# Substitutions in a nanobody designed against a bacterial lactonase family protein

Target, a lactonase family protein: MTISDADARPRAVLGYLPDGTTNLVFADAQGTSRAVVGVEPDGSTHALFSDRAGKIRTLVGVGADGVPSVSVLNENQGGGSPEAP

Starting nanobody (both chains numbered sequentially): QVQLVESGGGLVQAGGSLRLSCAASGSDQDIHYMGWYRQAPGKQRELVAAIRYTGRTNYADSVKGRFTLSRDNAKNTVYLQMNSLKPEDTAVYYCNVQLLYDYWGQGTQVTVSS

A model of the two together, with the target as the first chain:
């Protein structure tokens, strides 16, 4: 399911990924993915928030084991490992 | 515009090893999902292994213990190390990544002869 703006740009996409993940992706008007919220096949959850350059800055989730995590990342460190709260 | 470059496929004897790589280029965006799927002739495309931005991995039961997925987030690249290959692993292997939509590579052939 895709929600588009008046210029037919996709702004929200609700998907079922091939691995069984269900998530909702929000894009800005420039087509950059800014927010993702979803559930993985093992039941773990994720929420990702990115800056306008598409670099992930906040990563929140709860693992299938029930362990929560929150990570705050630098714009040039978007490939780093998240740290548990 | 995201482009996926797959490499590492080929012909190998049963019991051998191959390493596949998939590099995502053409975008500075971080990719939270990268994975490998395969399709053998006459069969449906199936998940092989996927990795999240968190490092979390998922493997198909048929490859657990034999295949290892790893990720270099700085290069937006995912690697699939395939050990103890069997003829049943013969397929076209496709890289898949998600941004707003999911994107697919063109596929790389892996052939395992007995």
């Amino acid at each position: 399911m895709t929600i588009s703006d008046a210029d037919a740009r996709p702004r929200a996409v609700l998907g079922y990924l091939p691995d069984g993940t269900t998530n909702l992706v929000f894009a800005d008007a420039q087509g950059t993915s800014r927010a993702v919220v979803g559930v993985e096949p093992d039941g773990s959850t994720h929420a990702l928030f990115s800056d306008r350059a598409g670099k992930i800055r906040t990563l929140v989730g709860v693992g299938a084991d029930g362990v929560p995590s929150v990570s705050v990342l630098n714009e040039n460190q978007g490939g780093g490992s998240p740290e548990a709260p | 515009q995201v482009q996926l470059v797959e490499s590492g496929g080929g012909l190998v004897q049963a019991g051998g090893s191959l390493r596949l790589s998939c590099a995502a280029s053409g975008s500075d965006q971080d990719i939270h999902y990268m994975g490998w799927y395969r399709q053998a002739p006459g069969k449906q495309r199936e998940l092989v292994a996927a990795i999240r931005y968190t490092g979390r991995t998922n493997y198909a039961d048929s490859v657990k213990g034999r295949f290892t997925l790893s990720r270099d987030n700085a290069k937006n690249t995912v690697y699939l190390q395939m050990n103890s290959l069997k003829p049943e692993d013969t397929a076209v292997y496709y890289c898949n990544v998600q941004l707003l939509y999911d994107y697919w590579g063109q596929g790389t052939q892996v052939t395992v002869s007995s």

All structures and binding changes were computed, and none was confirmed by measurement.

## Round 1

The binder received Arg52 to Val, Asn58 to Asp and Leu99 to Ser. Arg52 had formed salt bridges with target Asp19 and Glu40, while the others only grazed the target. In silico, the combination left affinity about unchanged, so the starting design remained the current lead. The binder adopted a different pose, with Val52 against target Asp19 and Asp58 near that like charge.

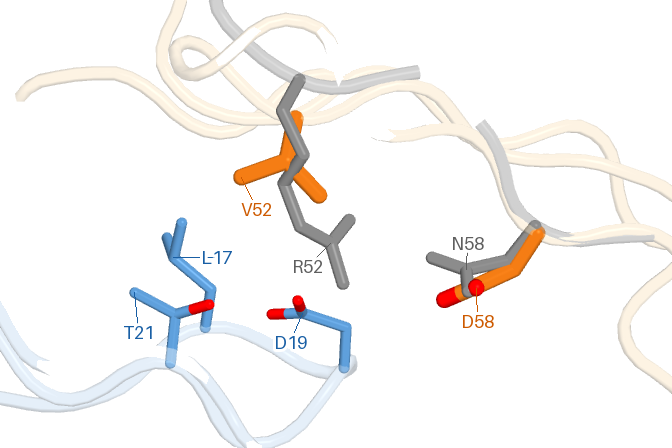
Arg52 to Val and Asn58 to Asp near target Asp19 and Thr21, with old side chains gray, new ones orange and target residues blue. Dashes in these pictures mark polar contacts in a single prediction; the discussion ignores those that don't recur across predictions.

## Round 2

Asp30 to Tyr, Leu99 to Asn and Leu100 to Ala came together. Asp30 had hydrogen-bonded to the backbone of target Gly54 and Ile56, and Leu100 had covered target Pro10, Val13, Val25 and Ala27. Computationally, the variant bound far less favorably than the current lead and was dropped. No reliable pose emerged, perhaps because two anchors were disturbed at once.

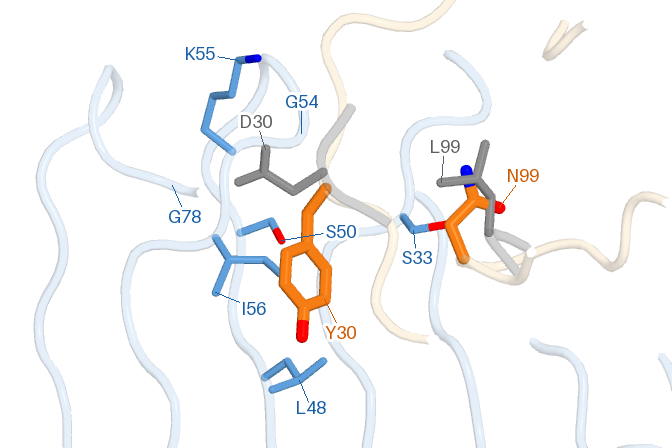
Asp30 to Tyr and Leu99 to Asn with target Ser33, Gly54 and Ile56.

## Round 3

Arg52 to Ser alone removed the charge facing target Asp19 and Glu40. It was predicted to be neutral and was not kept. The pose shifted and binder Tyr53 gained a backbone hydrogen bond to target Glu40, which may have compensated.

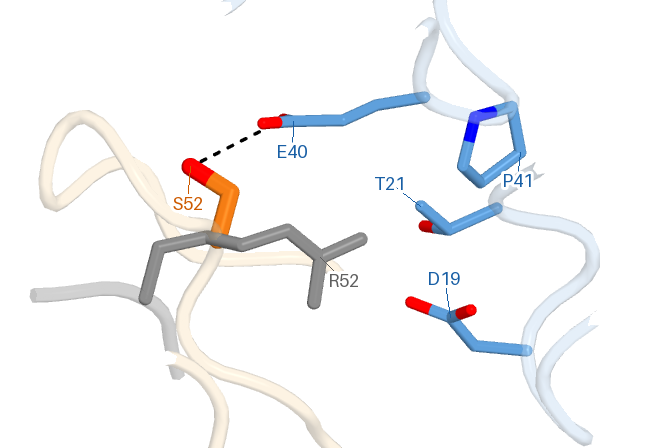
Arg52 to Ser near target Asp19, Thr21 and Glu40.

## Round 4

Tyr33 to Leu, Arg52 to Thr and Asp102 to Ala altered residues around target Leu17, Pro18, Asp19 and Glu40. With these in place, modelled affinity was about the same, and the current lead stood. Leu33 still met target Asp19, while Thr52 only brushed target Glu40. The Arg52 salt bridges again appeared dispensable.

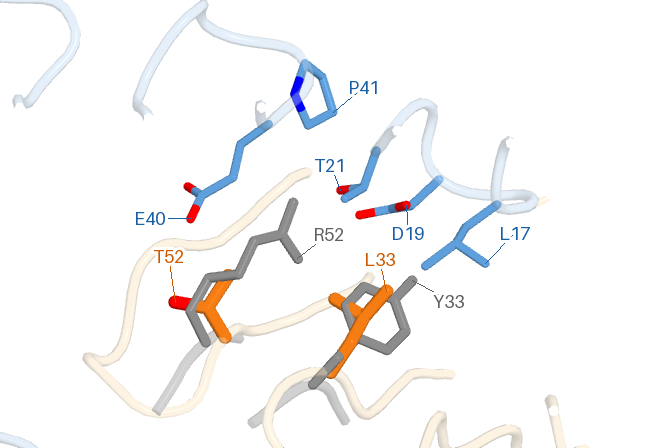
Arg52 to Thr and Tyr33 to Leu near target Leu17, Asp19 and Glu40.

## Round 5

Next came Tyr33 to Lys, Arg56 to His and Tyr101 to Asn. Tyr33 had touched target Leu17 and Asp19, Arg56 had paired with target Glu40, and Tyr101 had rested on target Pro10 and Val13. In silico, affinity hardly moved, and the set was not kept. In a shifted pose, Lys33 took over the salt bridges of binder Arg52, while His56 and Asn101 lost contact. One positive charge seemed to stand in for another.

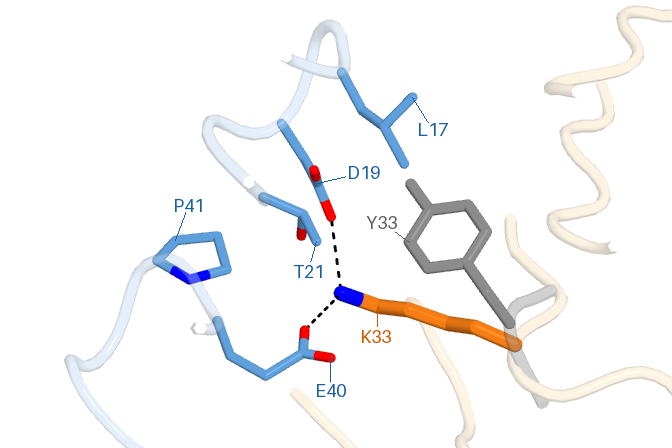
Tyr33 to Lys near target Asp19 and Glu40.

## Round 6

Thr54 to Tyr enlarged a CDR2 residue lying against target Leu59. Computationally, this binder bound comparably to the current lead, which stayed. The ring met the same leucine, so extra bulk apparently added little.

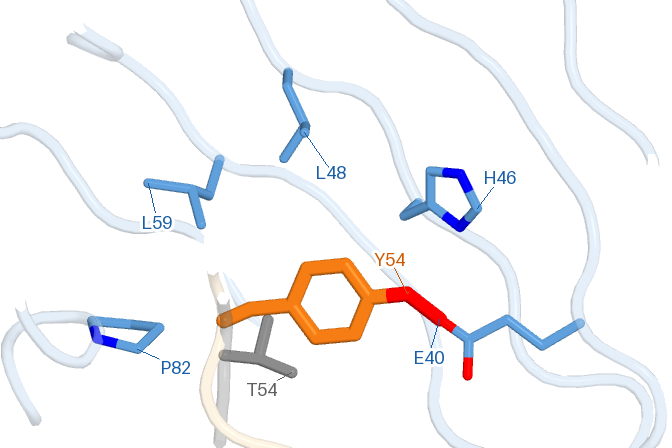
Thr54 to Tyr beside target Leu59.

## Round 7

Thr54 to Ser removed a methyl group at that same contact. It was predicted to benefit binding, and the variant became the current lead. Ser54 only skimmed target Leu59, and the contacts did not explain the gain.

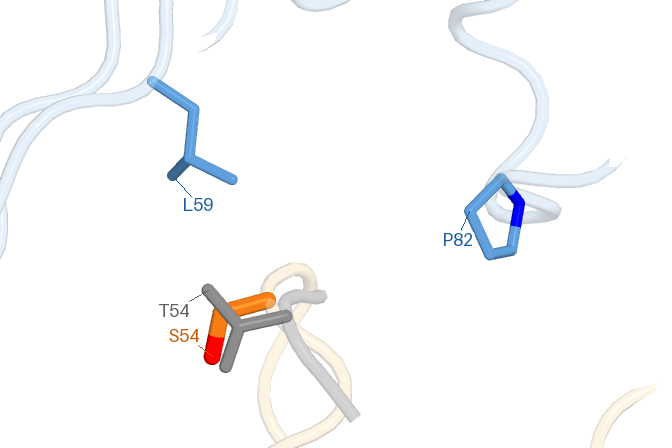
Thr54 to Ser near target Leu59 and Pro82.

## Round 8

Gln98 to Glu charged a CDR3 residue that had lain on target Leu17 and hydrogen-bonded to target Asn23. Predicted affinity was lower, and the variant was set aside. Both contacts survived, though binder His32 traded target His46 for Val36. Partly burying a charge may have carried a cost in this background.

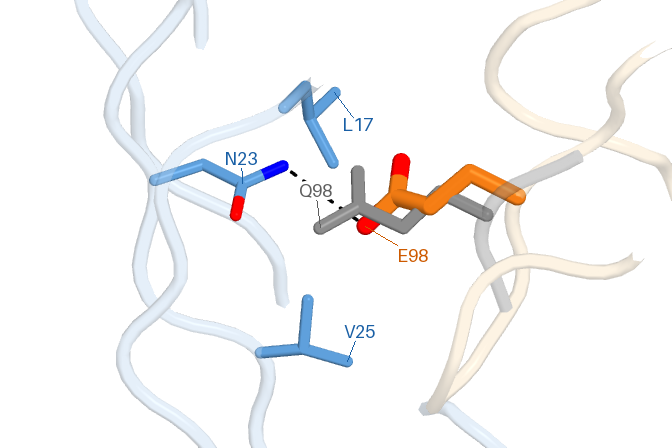
Gln98 to Glu beside target Leu17 and Asn23.

## Round 9

Asp30 to Val replaced the CDR1 residue hydrogen-bonded to target Gly54 and Ile56. In silico, it lowered affinity and was discarded. Val30 made neither bond, and binder Asp28 lost its bond to target Lys55, suggesting that the aspartate held this loop in place.

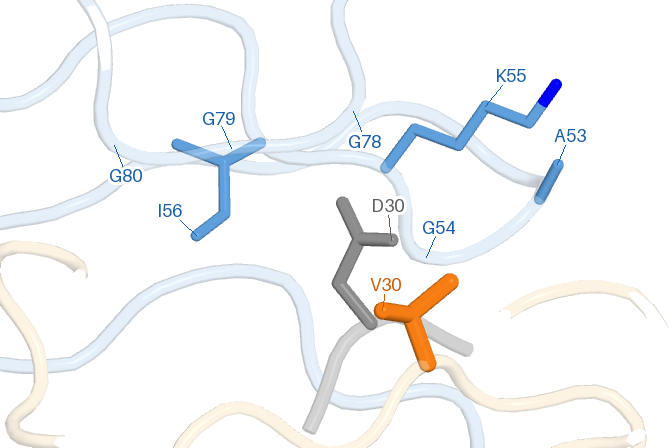
Asp30 to Val near target Gly54, Lys55 and Ile56.

## Round 10

His32 to Asp, Tyr33 to Pro, Arg56 to Lys and Gln98 to Glu were combined. His32 had touched target His46 and Leu48, Arg56 target Glu40 and Ser44, and both Tyr33 and Gln98 target Leu17. Computationally, the variant bound more favorably and became the current lead.

Lys56 formed salt bridges with target Glu40 and Asp42 and a hydrogen bond with target Ser44, a plausible fit to this acidic patch. Asp32 kept target Leu48, Pro33 and Glu98 kept target Leu17, and binder Arg52 gained a hydrogen bond to target His46. No single substitution could be credited, and Glu98 had been unfavorable alone.

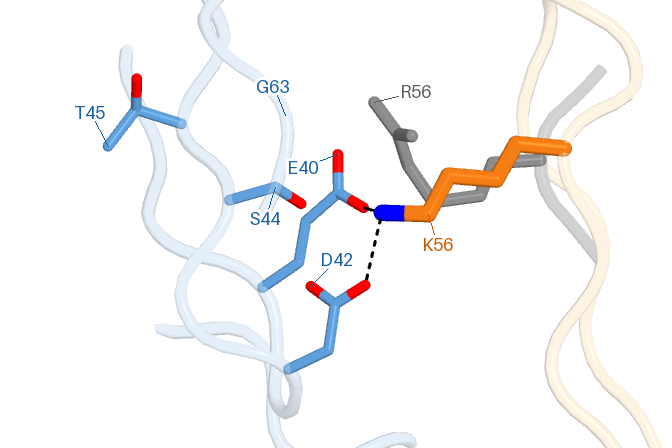
Arg56 to Lys near target Glu40, Asp42 and Ser44.

## Round 11

Gln29 to Glu changed a residue that had touched target Thr32 and Gly54 and hydrogen-bonded to the target's Ser33 backbone. It was predicted to be neutral and was not kept. Glutamate, similar in shape, preserved those contacts.

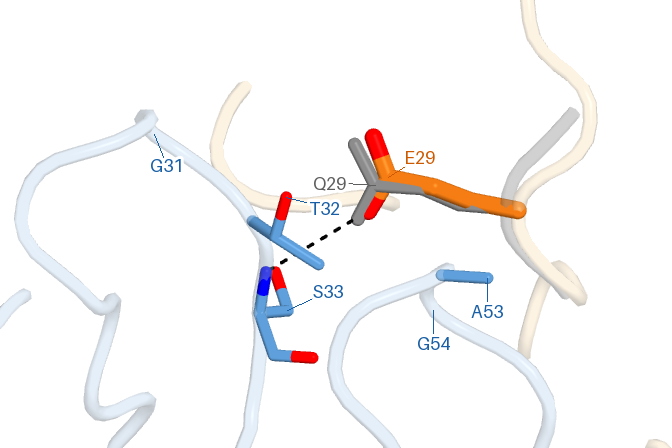
Gln29 to Glu near target Thr32, Ser33 and Gly54.

## Round 12

This round made Asp30 to Val, Tyr53 to Ile, Glu98 to Tyr and Leu100 to Phe. Tyr53 had lain against target Ile56 and Leu73, Glu98 against target Leu17, and Leu100 on the patch around target Val25. Modelled affinity was far lower, and the set was dropped. No dependable pose was found. Val30, already unfavorable alone, probably contributed.

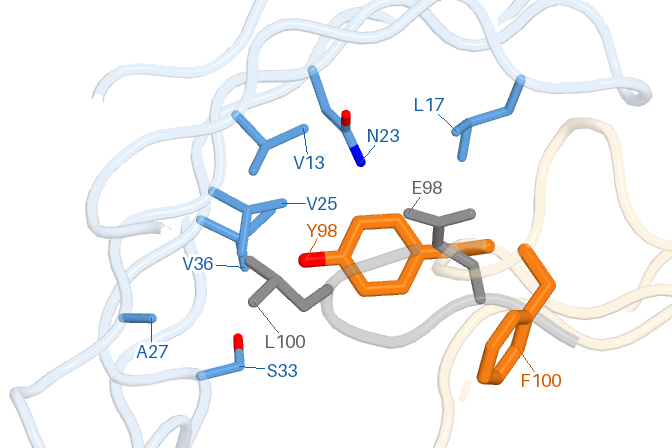
Leu100 to Phe and Glu98 to Tyr with target Val13, Leu17 and Val25.

## Round 13

Asp28 to Met, Asp32 to Tyr, Tyr53 to Thr and Asn58 to Ile followed. The first three positions had contacted target Lys55, Leu48 and Ile56, respectively, while Asn58 was peripheral. In silico, affinity fell sharply, and the current lead stood. The pose was uncertain, but crowding at position 32 or losing the Tyr53 ring could have been responsible.

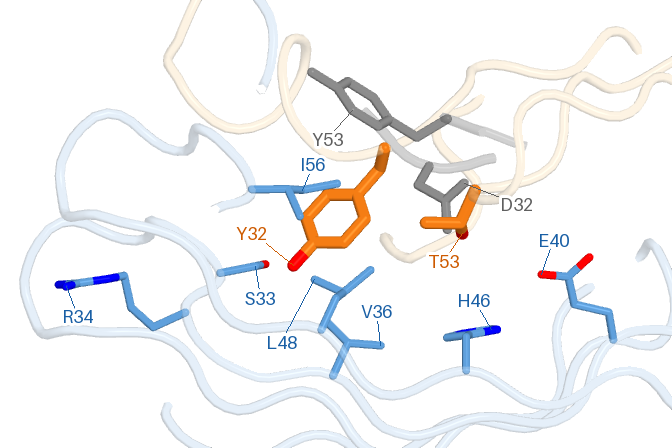
Tyr53 to Thr and Asp32 to Tyr with target His46, Leu48 and Ile56.

## Round 14

The substitutions were Asp30 to Glu, Ser54 to Val, Glu98 to Ile and Leu99 to Tyr. Asp30 and Glu98 had held target Ile56 and Leu17, respectively, while the others made only glancing contact. Computationally, the variant bound far less favorably and was discarded. With no settled pose, the cause stayed open, though even glutamate may have been too long for position 30.

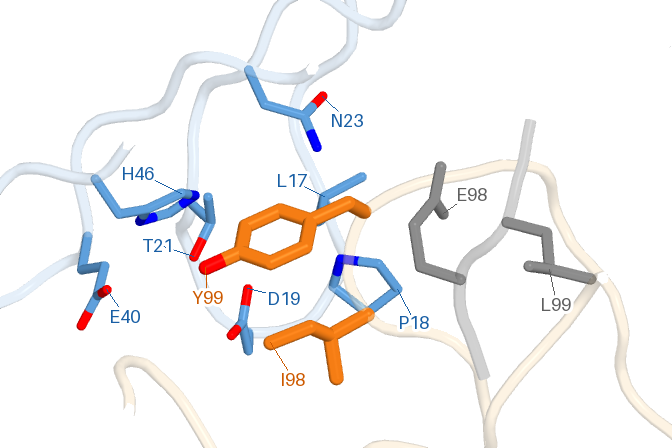
Leu99 to Tyr and Glu98 to Ile with target Leu17 and Asn23.

## Round 15

Glu98 to Met alone changed the residue resting on target Leu17. It was predicted to be strongly detrimental and was not kept. No trustworthy pose resulted. Despite the neighboring leucine, the position seemed to need a polar tip, perhaps because target Asn23 lay close by.

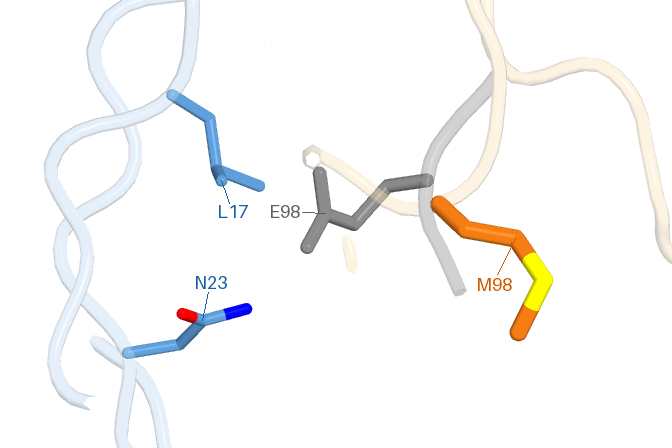
Glu98 to Met with target Leu17 and Asn23.

## Round 16

Gln29 to Tyr, Asp30 to Gly, Tyr53 to Phe and Tyr101 to Leu altered contacts with target Ser33, Gly54, Ile56 and Pro10. Predicted affinity was much lower, and the current lead remained. The variant could not be placed with confidence. Losing Asp30 was again a suspect, though not isolated.

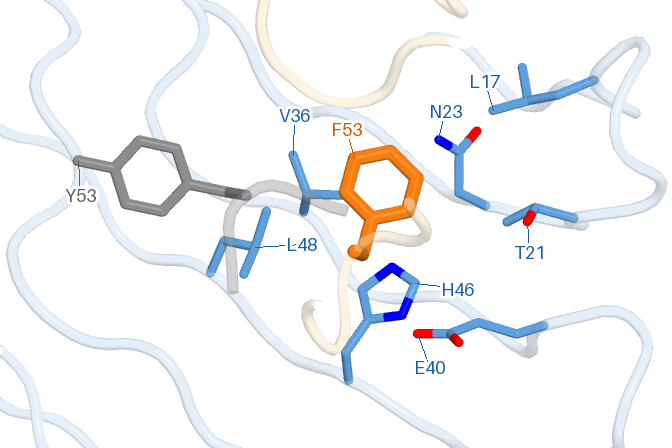
Tyr53 to Phe with target Glu40, His46 and Leu48.

## Round 17

Asp28 to Met, Gln29 to Arg and Asp32 to Arg changed CDR1 where it had met target Lys55, Ser33 and Leu48. In silico, affinity dropped steeply, and the set was discarded. The binder took another pose, with Met28 on target Gly31, Arg29 bonded to target Gln30 through their backbones, and Arg32 bonded to target Ser50 and Gly54. A more positive loop may have been poorly suited to target Lys55.

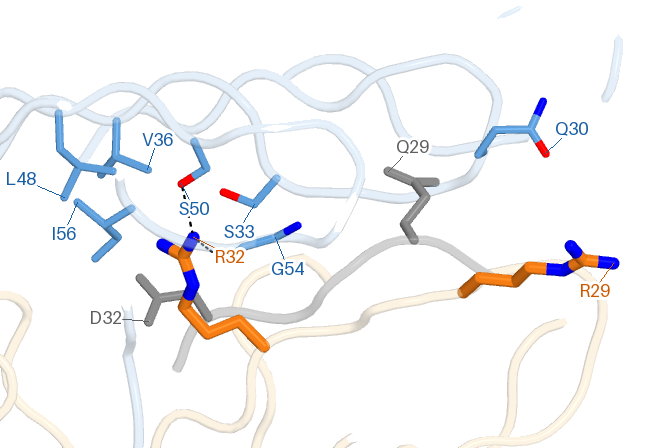
Asp32 to Arg and Gln29 to Arg with target Gln30, Ser50 and Gly54.

## Round 18

Gln29 to Glu returned, with Ile31 to Pro and Asp102 to Glu. Gln29 had bonded to target Ser33, Ile31 had no lasting contact, and Asp102 had grazed target Pro18. Computationally, the variant bound more favorably and became the current lead.

Contacts at these positions stayed the same, but binder Asp30 gained a salt bridge to target Lys55, while binder Pro33, Leu100 and Tyr101 lost some packing. Proline may have stiffened CDR1, though its effect was not isolated.

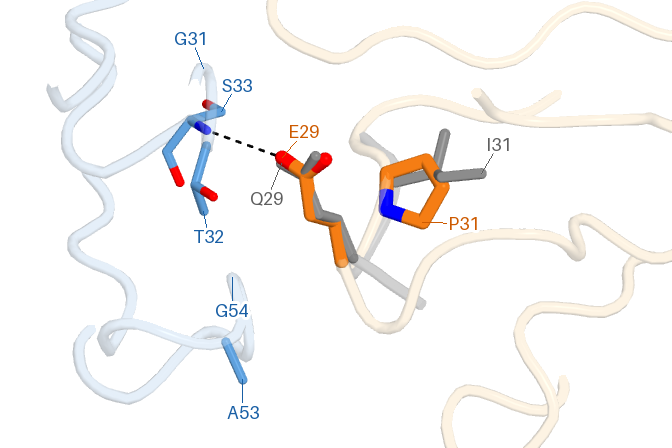
Gln29 to Glu and Ile31 to Pro near target Thr32, Ser33 and Gly54.

## Round 19

Pro33 to Tyr restored the original residue where proline had lightly touched target Leu17 and Asp19. It was predicted to be strongly detrimental and was not kept. Tyr33 lay against target Leu17 and binder Glu98 regained its bond to target Asn23, so the contacts did not explain the loss. Proline may have mattered for the shape of the remodelled loop.

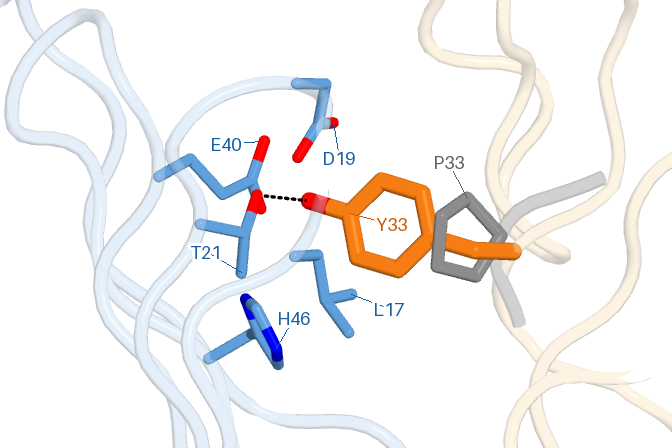
Pro33 to Tyr near target Leu17 and Asp19.

## What the target wants from a binder

The best design came from round 18 and also carried the substitutions of rounds 7 and 10. It had a confidently modelled interface and was predicted to bind far better than the starting nanobody.

Its sequence: QVQLVESGGGLVQAGGSLRLSCAASGSDEDPDPMGWYRQAPGKQRELVAAIRYSGKTNYADSVKGRFTLSRDNAKNTVYLQMNSLKPEDTAVYYCNVELLYEYWGQGTQVTVSS

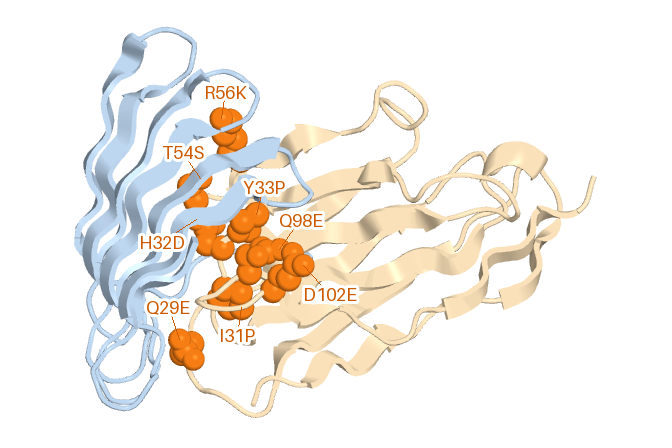
The final complex, with the target pale blue, the binder pale orange and side chains differing from the start as orange spheres.

The predictions favor an acidic CDR1 along target Gly54 to Ile56, anchored by Asp30, with Glu29 reaching target Ser33 and Asp32 on target Leu48. They favor Pro33 in this loop, and Pro31 as part of a combination.

In CDR2, they favor a small serine at position 54 and a positive side chain, here Lys56, facing target Glu40 and Asp42. Arg52 also formed salt bridges but was replaceable in the starting design. In CDR3, position 98 appears to need a polar residue, glutamine or glutamate depending on its neighbors.

Hydrophobic contact came from binder Tyr53 on target Ile56, Leu59 and Leu73, binder Leu100 on target Val13, Val25 and Ala27, and framework Tyr37 and Trp104 on target Pro18. None was substituted alone, so keeping them is a precaution.

The predictions argue against replacing Asp30, making position 98 hydrophobic, restoring Tyr33 in the final loop, or loading CDR1 with arginines.